# Mutating a minibinder against a DUF2283 domain-containing protein

The target is a DUF2283 domain-containing protein from Archaea.

Target sequence: MPNFNFSYDKENDDLFLFKPKASSKGSIELGNIILDFNTKKEFVGMQVMDASKFLCDLVKGSASEIRNILNNLTSCKIDTKVRGNLLIIQFLLIANKKEIAPIITMPHIIESSPALAYA

Starting binder sequence: DKIYTKNRVKKTIEKLEEMMKNEEFIKKVKEKVGDDYDEILELMKKLKEKIKNLKEDEKLEKELNELFEKFLKIYRAVYREFLKLKYENN

Backbone model:
Amino acid sequence: MPNFNFSYDKENDDLFLFKPKASSKGSIELGNIILDFNTKKEFVGMQVMDASKFLCDLVKGSASEIRNILNNLTSCKIDTKVRGNLLIIQFLLIANKKEIAPIITMPHIIESSPALAYA
Amino acid sequence: DKIYTKNRVKKTIEKLEEMMKNEEFIKKVKEKVGDDYDEILELMKKLKEKIKNLKEDEKLEKELNELFEKFLKIYRAVYREFLKLKYENN
Repeated sequence: MPNFNFSYDKENDDLFLFKPKASSKGSIELGNIILDFNTKKEFVGMQVMDASKFLCDLVKGSASEIRNILNNLTSCKIDTKVRGNLLIIQFLLIANKKEIAPIITMPHIIESSPALAYA
Repeated sequence: DKIYTKNRVKKTIEKLEEMMKNEEFIKKVKEKVGDDYDEILELMKKLKEKIKNLKEDEKLEKELNELFEKFLKIYRAVYREFLKLKYENN
């Protein structure tokens, strides 16, 4: 799984994830998340708003436990797969001795998005 | 529908002001966010004045909370550009 750079803004509960040395050409906003794509329509970054609340719905743990993991992140790995009409995003968020592995599945709408159709 | 406090507004404004001390960053942010840069400055001024006499843990009334939400949307775009510069220079 590829390594991503990360930053957690604990004051605003925002988690920022971005692929090293990659440039974003366009973005898609889906509820609490923003997905970034390059000119080849490859996933290069992500922002998760209200991250502790959002992630505690995807994995076992209280929002408080998730905030503690996000505050102490040491590694982030993200891999994406396209399976039929679905985009699957797999995370590995590691904080010392603790880790969570949320999975996000969404319709693969990259080709139909006006934000990504430009170029 | 999140309700924020004075302390939250104050800390977020302080973060923005710290980022604005870097002239190279501000130049790049203006290129990326356009007119939203002028808007976030105006929102910051309004927020500072409206929270001046609140207690630190006082929850914002509805109209002020909505003003801060508008500020936060632009702030997140600005902070994201700041992080990109930080990681590019490391």

All structures and outcomes here are a model's predictions, plausible but untested by experiment.

## Trial 1

The starting binder is the current lead. Its Y87, on helix 4, rests against target N5 and F18 and hydrogen-bonds to the backbone of F6. Would the Y87→V variant be predicted to bind less well?

No, about as well. Valine keeps only the F18 contact, which suggests that the ring and its hydrogen bond are dispensable here. The mutation is not kept.

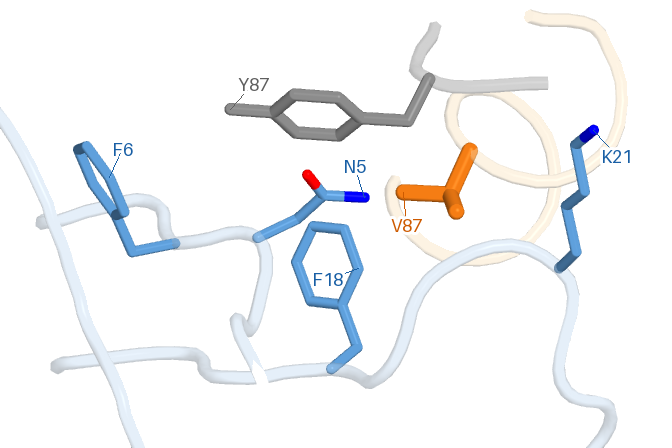
Y87→V beside target N5, F6, F18 and K21, with the old side chain gray, the new one orange and target residues blue. In every panel, a dashed line is a polar contact in that particular model; a bond that most other predictions lack is treated as absent in the text.

## Trial 2

Binder Y75, on helix 4, only grazes target D9 and N12. In what direction, if any, would Y75→L move predicted binding?

It stays put, and the current lead stands. Leucine has no lasting target contact. Binder Y87 gains contacts with target F16 and K21, while binder R76 and Y79 lose some packing, so the changes may cancel.

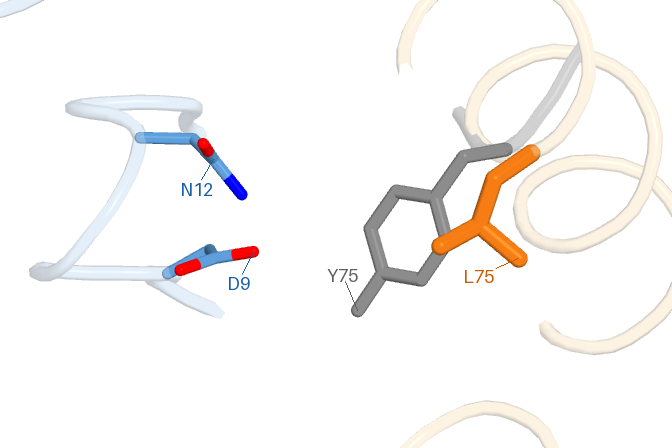
Y75→L beside target D9 and N12.

## Trial 3

Binder D1 sits in a loop with no steady partner on the target. Where does D1→N belong: predicted stronger binder, weaker binder, or no change?

No change, so D1 stays. Asparagine finds no partner either, although binder R76 gains a hydrogen bond to the backbone of target N12. This terminal charge is probably too remote to matter.

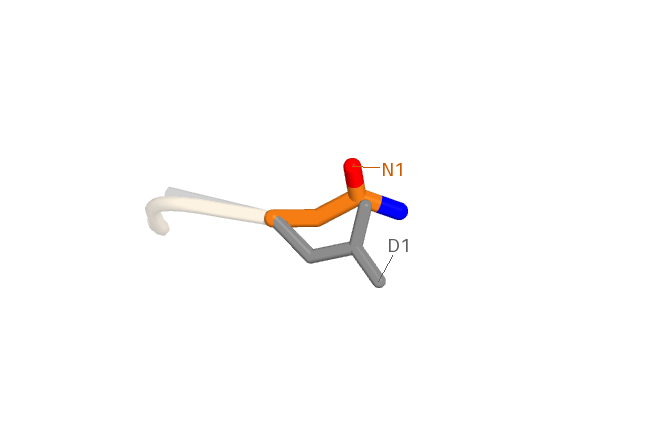
D1→N, with the old binder laid onto the new pose and no target residue near enough to draw.

## Trial 4

Binder K84, on helix 4, brushes target S24. Does K84→H represent an improvement in predicted binding?

No, it is neither better nor worse, and K84 stays. Histidine leans against target F18, but this extra contact seems too modest to make a difference.

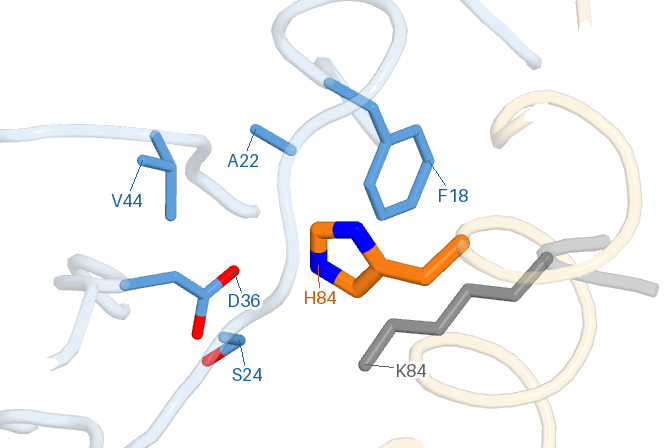
K84→H near target F18, A22, S24 and D36.

## Trial 5

Binder K15, on helix 1, forms a salt bridge with target D9. On helix 4, L72 skims target N12, and Y87 meets target N5, F6 and F18. How would K15→R + L72→K + Y87→R affect recognition of the target?

Predicted recognition suffers, and the set is dropped. The model cannot place this variant reliably, so there are no contacts to interpret. Replacing two largely nonpolar side chains with positive ones may be the cost, but no single mutation can be blamed.

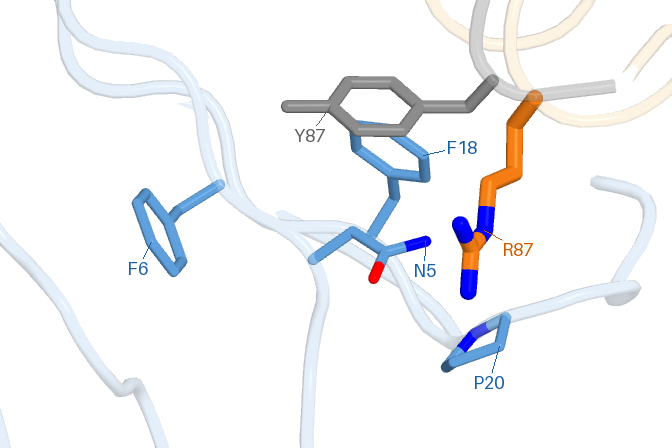
Y87→R near target N5, F6, F18 and P20.

## Trial 6

Binder R80, on helix 4, lies against target F16 and pairs with D36, while binder Y75 and K84 make only glancing contacts. Would Y75→R + R80→K + K84→F be expected to bind less well than the current lead?

No, about as well, and none is kept. R75 forms salt bridges with target D9 and D14, K80 retains target D36 and hydrogen-bonds to S27, and F84 meets target F18, A22 and S24. Losses elsewhere, including binder Y87's hydrogen bond, may offset these gains. Exposed salt bridges also often add little, because water competes for the charges.

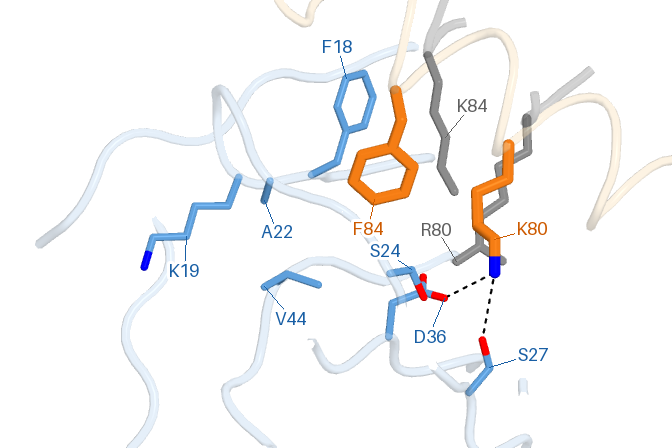
R80→K + K84→F near target F18, A22, S24, S27 and D36.

## Trial 7

Binder K11, on helix 1, rests against target E11. Which way, if at all, would K11→R move modelled binding?

Neither way, so K11 stays. Arginine touches the same residue, and one long, positive side chain apparently serves as well as the other.

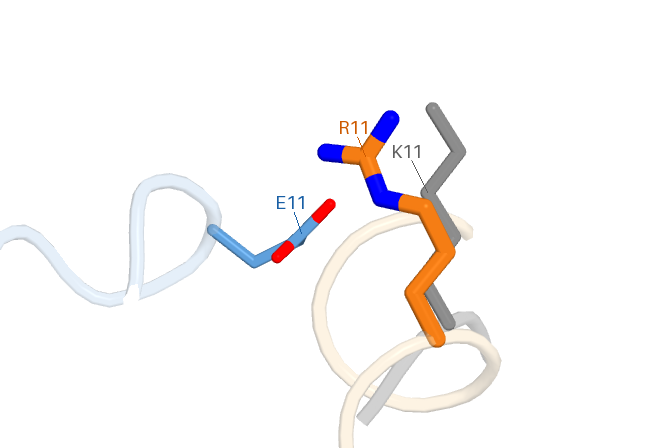
K11→R beside target E11.

## Trial 8

Binder K15 pairs its charge with target D9. Does K15→H sort as a predicted stronger binder, a weaker binder, or no change?

No change, and the current lead stands. Histidine, shorter and mostly neutral, has no steady target contact, and binder K2 comes near the like charge of target K53. The lost salt bridge seems to contribute little in this design.

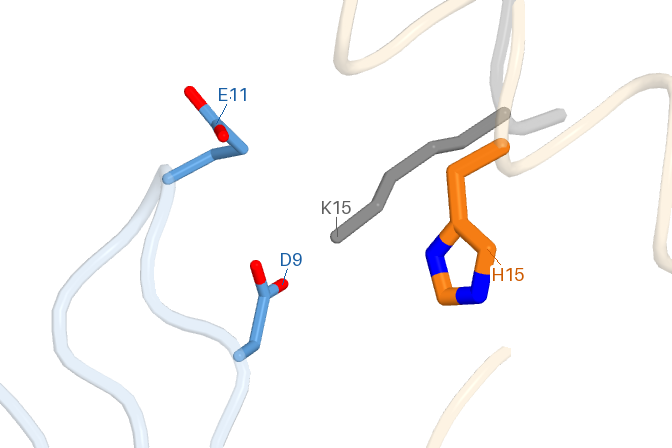
K15→H near target D9 and E11.

## Trial 9

Binder R8, on helix 1, lies along target E11 and N12, hydrogen-bonding to N12 and the E11 backbone. Is R8→Y predicted to improve binding?

No, it comes out about level and is not kept. The binder shifts, with tyrosine touching target N12 and hydrogen-bonding to D14. Binder R76 reaches target I34 and Q47, but both it and binder K15 lose their salt bridges, apparently an even trade.

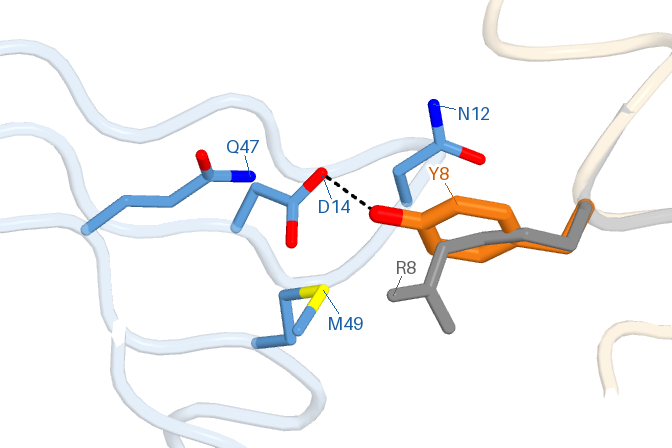
R8→Y near target N12, D14, Q47 and M49, with the old binder laid onto the new pose.

## Trial 10

Binder R76, on helix 4, touches target M49 and forms a salt bridge with D14. What would R76→Y do to recognition of the target?

Predicted recognition looks essentially the same, so R76 stays. Tyrosine still touches target D14 and M49 and adds a hydrogen bond to the backbone of N12, which may make up for the lost charge pair.

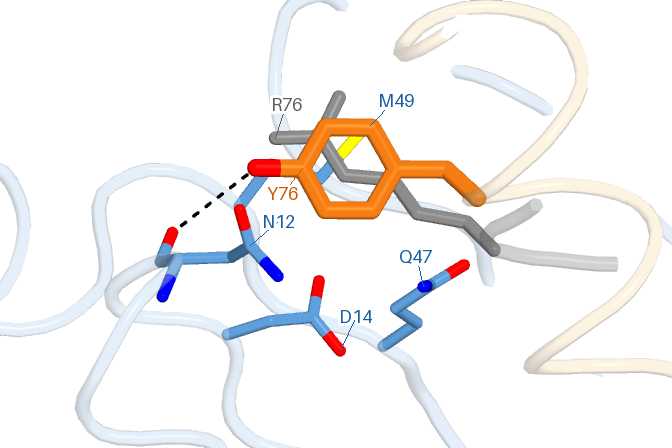
R76→Y among target N12, D14, Q47 and M49.

## Trial 11

Binder R8 hydrogen-bonds to target E11 and N12, while binder L72 and K84 just reach target N12 and S24, respectively. Would R8→E + L72→I + K84→A be predicted to bind less well than the current lead?

No, about as well, and the set is left behind. E8 only grazes target E11, but I72 settles against target N12 and A84 against target F18. Either this packing compensates, or R8 matters little in this pose.

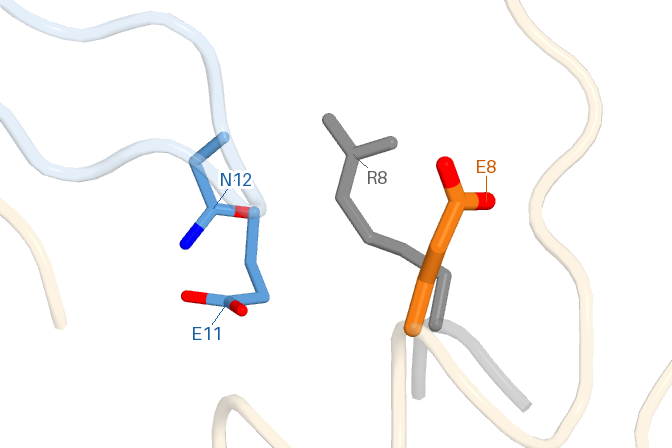
R8→E beside target E11 and N12.

## Trial 12

Binder R80 contacts target F16 and forms a salt bridge with D36. In what direction, if any, would R80→P move computed binding?

It stays put, and proline is not adopted. The F16 contact survives without the salt bridge, while binder R76 trades packing against target D14 for Q47. Since even proline, which tends to strain helices, is tolerated, the charge here looks unnecessary.

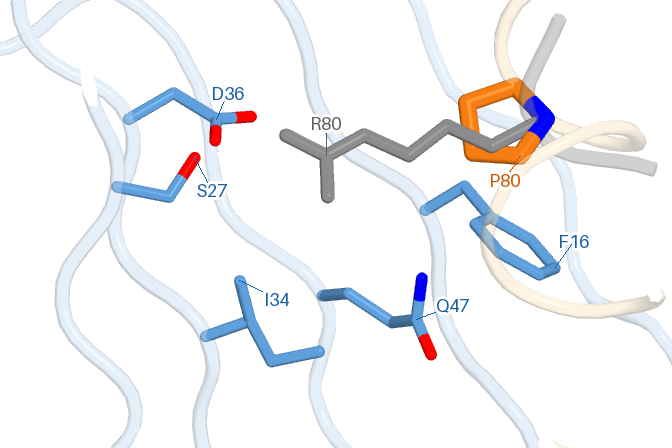
R80→P near target F16, I34, D36 and Q47.

## Trial 13

Binder R80 still spans target F16 and D36. Which bin fits R80→V: predicted stronger binder, weaker binder, or no change?

A stronger binder, by prediction, and it becomes the current lead. Valine touches both target F16 and F18, and binder R76 also gains F16. A compact nonpolar side chain probably suits these aromatic rings better than a charged one. Proline is nonpolar too, but it reaches only F16 and may disturb the helix.

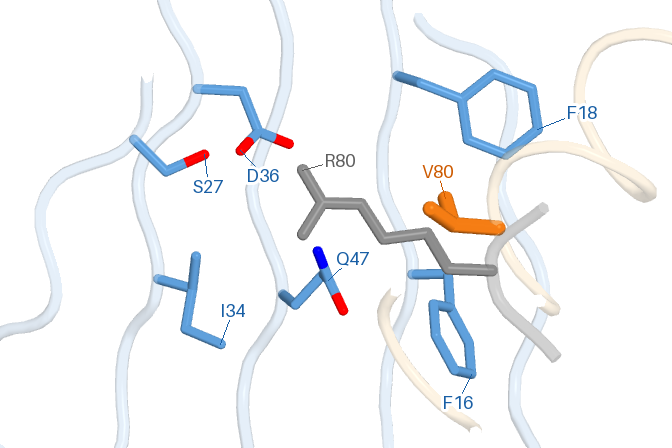
R80→V near target F16, F18, I34 and D36.

## Trial 14

Binder L83, one helical turn from V80, sits against target S7, F16 and F18. Does L83→V represent an improvement in predicted binding?

Yes, an improvement, and V83 joins V80 in the current lead. Valine keeps S7 and F18 but gives up F16. Binder Y79 gains a hydrogen bond to target S7, and binder K15 and R76 gain contacts with target E11 and Q47, respectively. The shorter side chain may let its neighbours seat better.

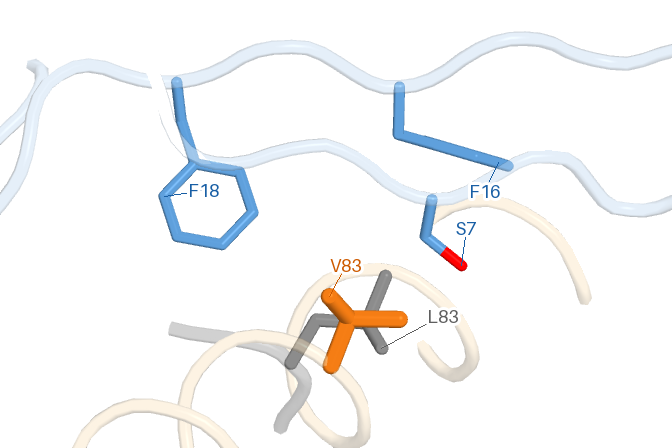
L83→V beside target S7, F16 and F18.

## Trial 15

Binder Y75 has only a light touch on target D9 and N12. How would Y75→S affect the binder's recognition of the target?

Modelled recognition suffers, so Y75 stays. Serine makes no steady target contact, the binder shifts, and its R8 and K15 lose contacts with target N12 and E11, respectively. Leucine and arginine are tolerated in earlier variants, so bulk here may help hold the binder's helices in position.

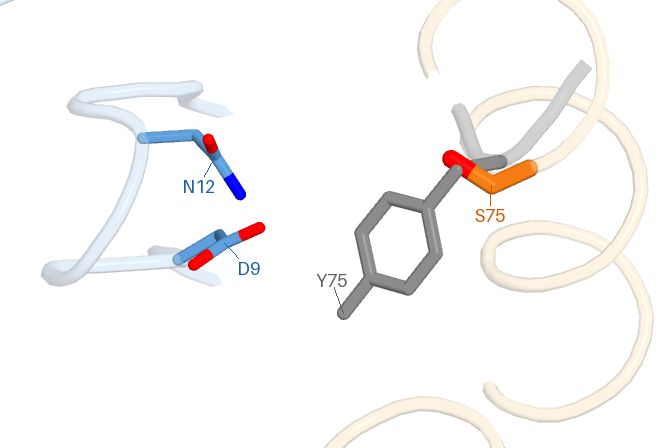
Y75→S near target D9 and N12.

## Trial 16

On helix 4, binder Y79 hydrogen-bonds to target S7 and touches D9 and F16. Binder V83 meets target S7 and F18, and binder Y87 meets target N5, F6 and F18. Would Y79→L + V83→L + Y87→F be expected to bind less well than the current lead?

Yes, less well, and all are dropped. L79 keeps only target F16, L83 regains that ring, and F87 lacks the hydrogen bond to target F6. Undoing the favorable V83 probably contributes, as may losing both tyrosine hydroxyls, but this trial cannot separate the effects.

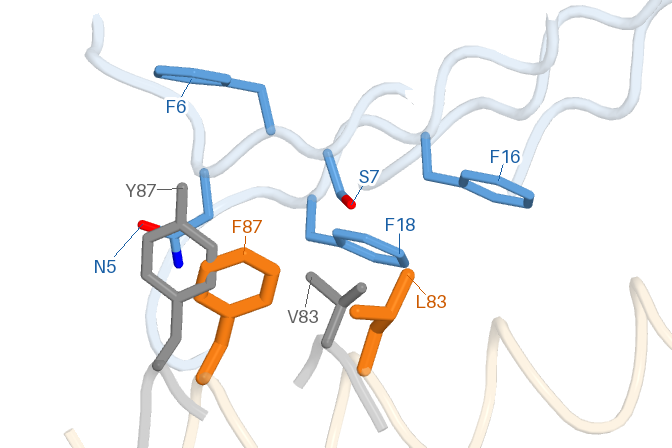
V83→L + Y87→F near target N5, F6, S7, F16 and F18.

## Trial 17

In the current lead, binder K84 rests on target F18. Which way, if at all, would K84→E move predicted binding?

Sharply downward, so K84 stays. Glutamate keeps F18 and hydrogen-bonds to the backbone of target K21. The binder shifts, and its R8 exchanges hydrogen bonds to target E11 and N12 for a salt bridge with D14. Uncharged replacements are tolerated in earlier variants, so negative charge is a plausible culprit, though the contacts do not explain so large a drop.

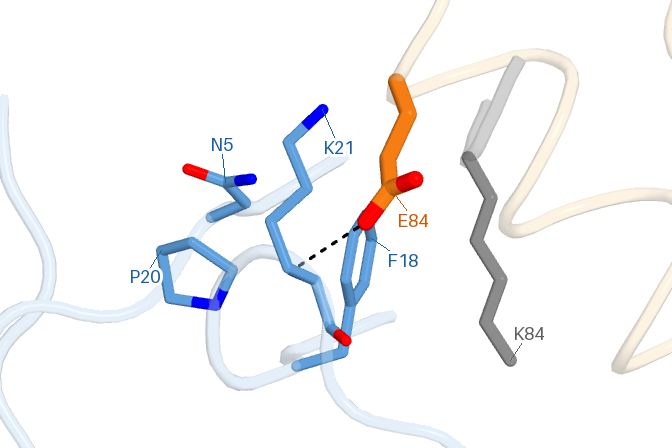
K84→E near target N5, F18, P20 and K21.

## Trial 18

Binder L72 skims target N12, binder K84 rests on target F18, and binder Y87 contacts target N5, F18 and the F6 backbone. Is L72→F + K84→Q + Y87→Q a predicted stronger binder, a weaker binder, or no change?

A predicted stronger binder, and all three mutations enter the current lead. The pose shifts, with F72 lying against target I34, Q47 and M49. Q84 keeps target F18, and Q87 keeps only the hydrogen bond to target F6. Binder R8 leaves target E11 and pairs with D14, while binder K2 and Y4 reach target M49 and E29, respectively. Covering a largely nonpolar patch with an aromatic ring may explain the gain, but no variant isolates F72.

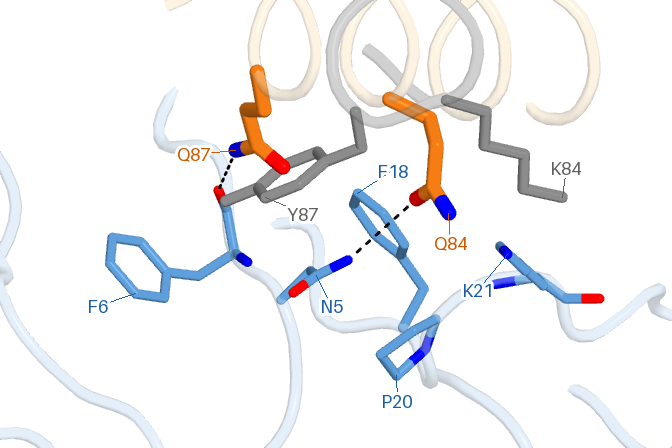
K84→Q + Y87→Q near target N5, F6, F18 and K21.

## Trial 19

Binder R8 now hydrogen-bonds to target N12 and forms a salt bridge with D14. Does R8→S improve predicted binding?

No, it is a large regression, and R8 stays. The model finds no dependable placement for the variant. Serine is short and uncharged, so it probably cannot replace those interactions. Tyrosine and glutamate are tolerated here in variants of the starting binder, which suggests that reliance on R8 comes with the later design and its shifted pose.

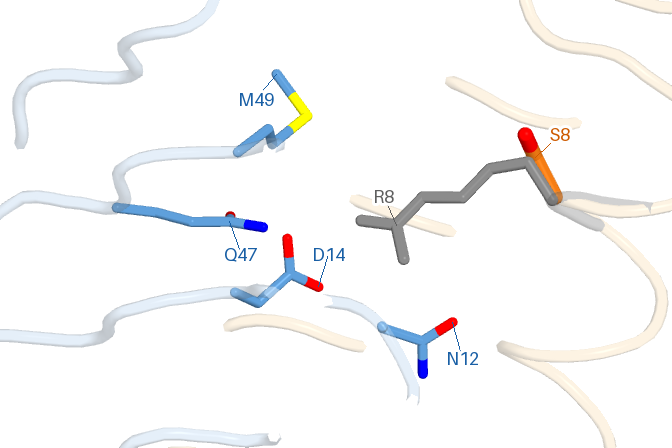
R8→S near target N12, D14, Q47 and M49, with the variant laid onto the earlier design's pose.

## What this target wants from a binder

The best design comes from trial 18 and carries L72→F + R80→V + L83→V + K84→Q + Y87→Q. It is predicted to bind far better than the starting binder, with a confidently modelled interface.

Final binder sequence: DKIYTKNRVKKTIEKLEEMMKNEEFIKKVKEKVGDDYDEILELMKKLKEKIKNLKEDEKLEKELNELFEKFFKIYRAVYVEFVQLKQENN

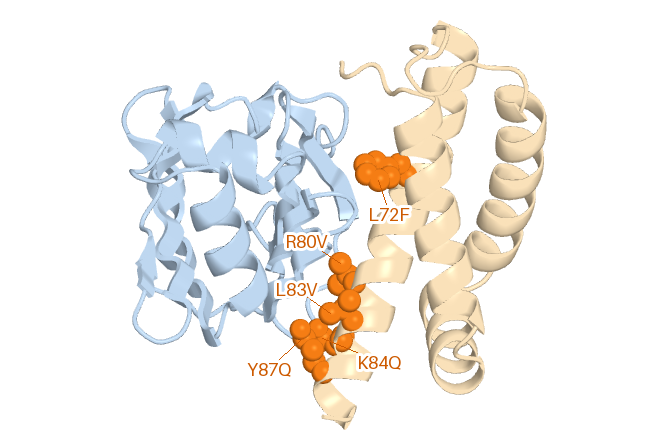
The whole final complex, with the target pale blue, the binder pale orange and side chains that differ from the start as orange spheres.

The predictions favor a helix 4 that lays nonpolar side chains across the target's strands. The clearest evidence is for compact valines at binder positions 80 and 83, beside target F18, since each helps as a single mutation. An aromatic ring at 72, over target I34, Q47 and M49, is favored in combination with neutral, polar glutamines at 84 and 87.

Around this core, the best model uses specific polar partners. Binder Y79 offers a ring to target F16 and a hydrogen bond to S7. Binder R76 lies across target F16 and I34 and bonds with D36 and Q47. On helix 1, the final pose favors a long, positive side chain at position 8 to reach target N12 and D14, while binder K15 pairs with target D9.

The predictions argue against glutamate at binder position 84, serine at 75 or 8, and the combinations K15→R + L72→K + Y87→R and Y79→L + V83→L + Y87→F. They favor a close nonpolar fit over extra surface salt bridges, and they suggest rechecking a seemingly tolerant position whenever the pose moves.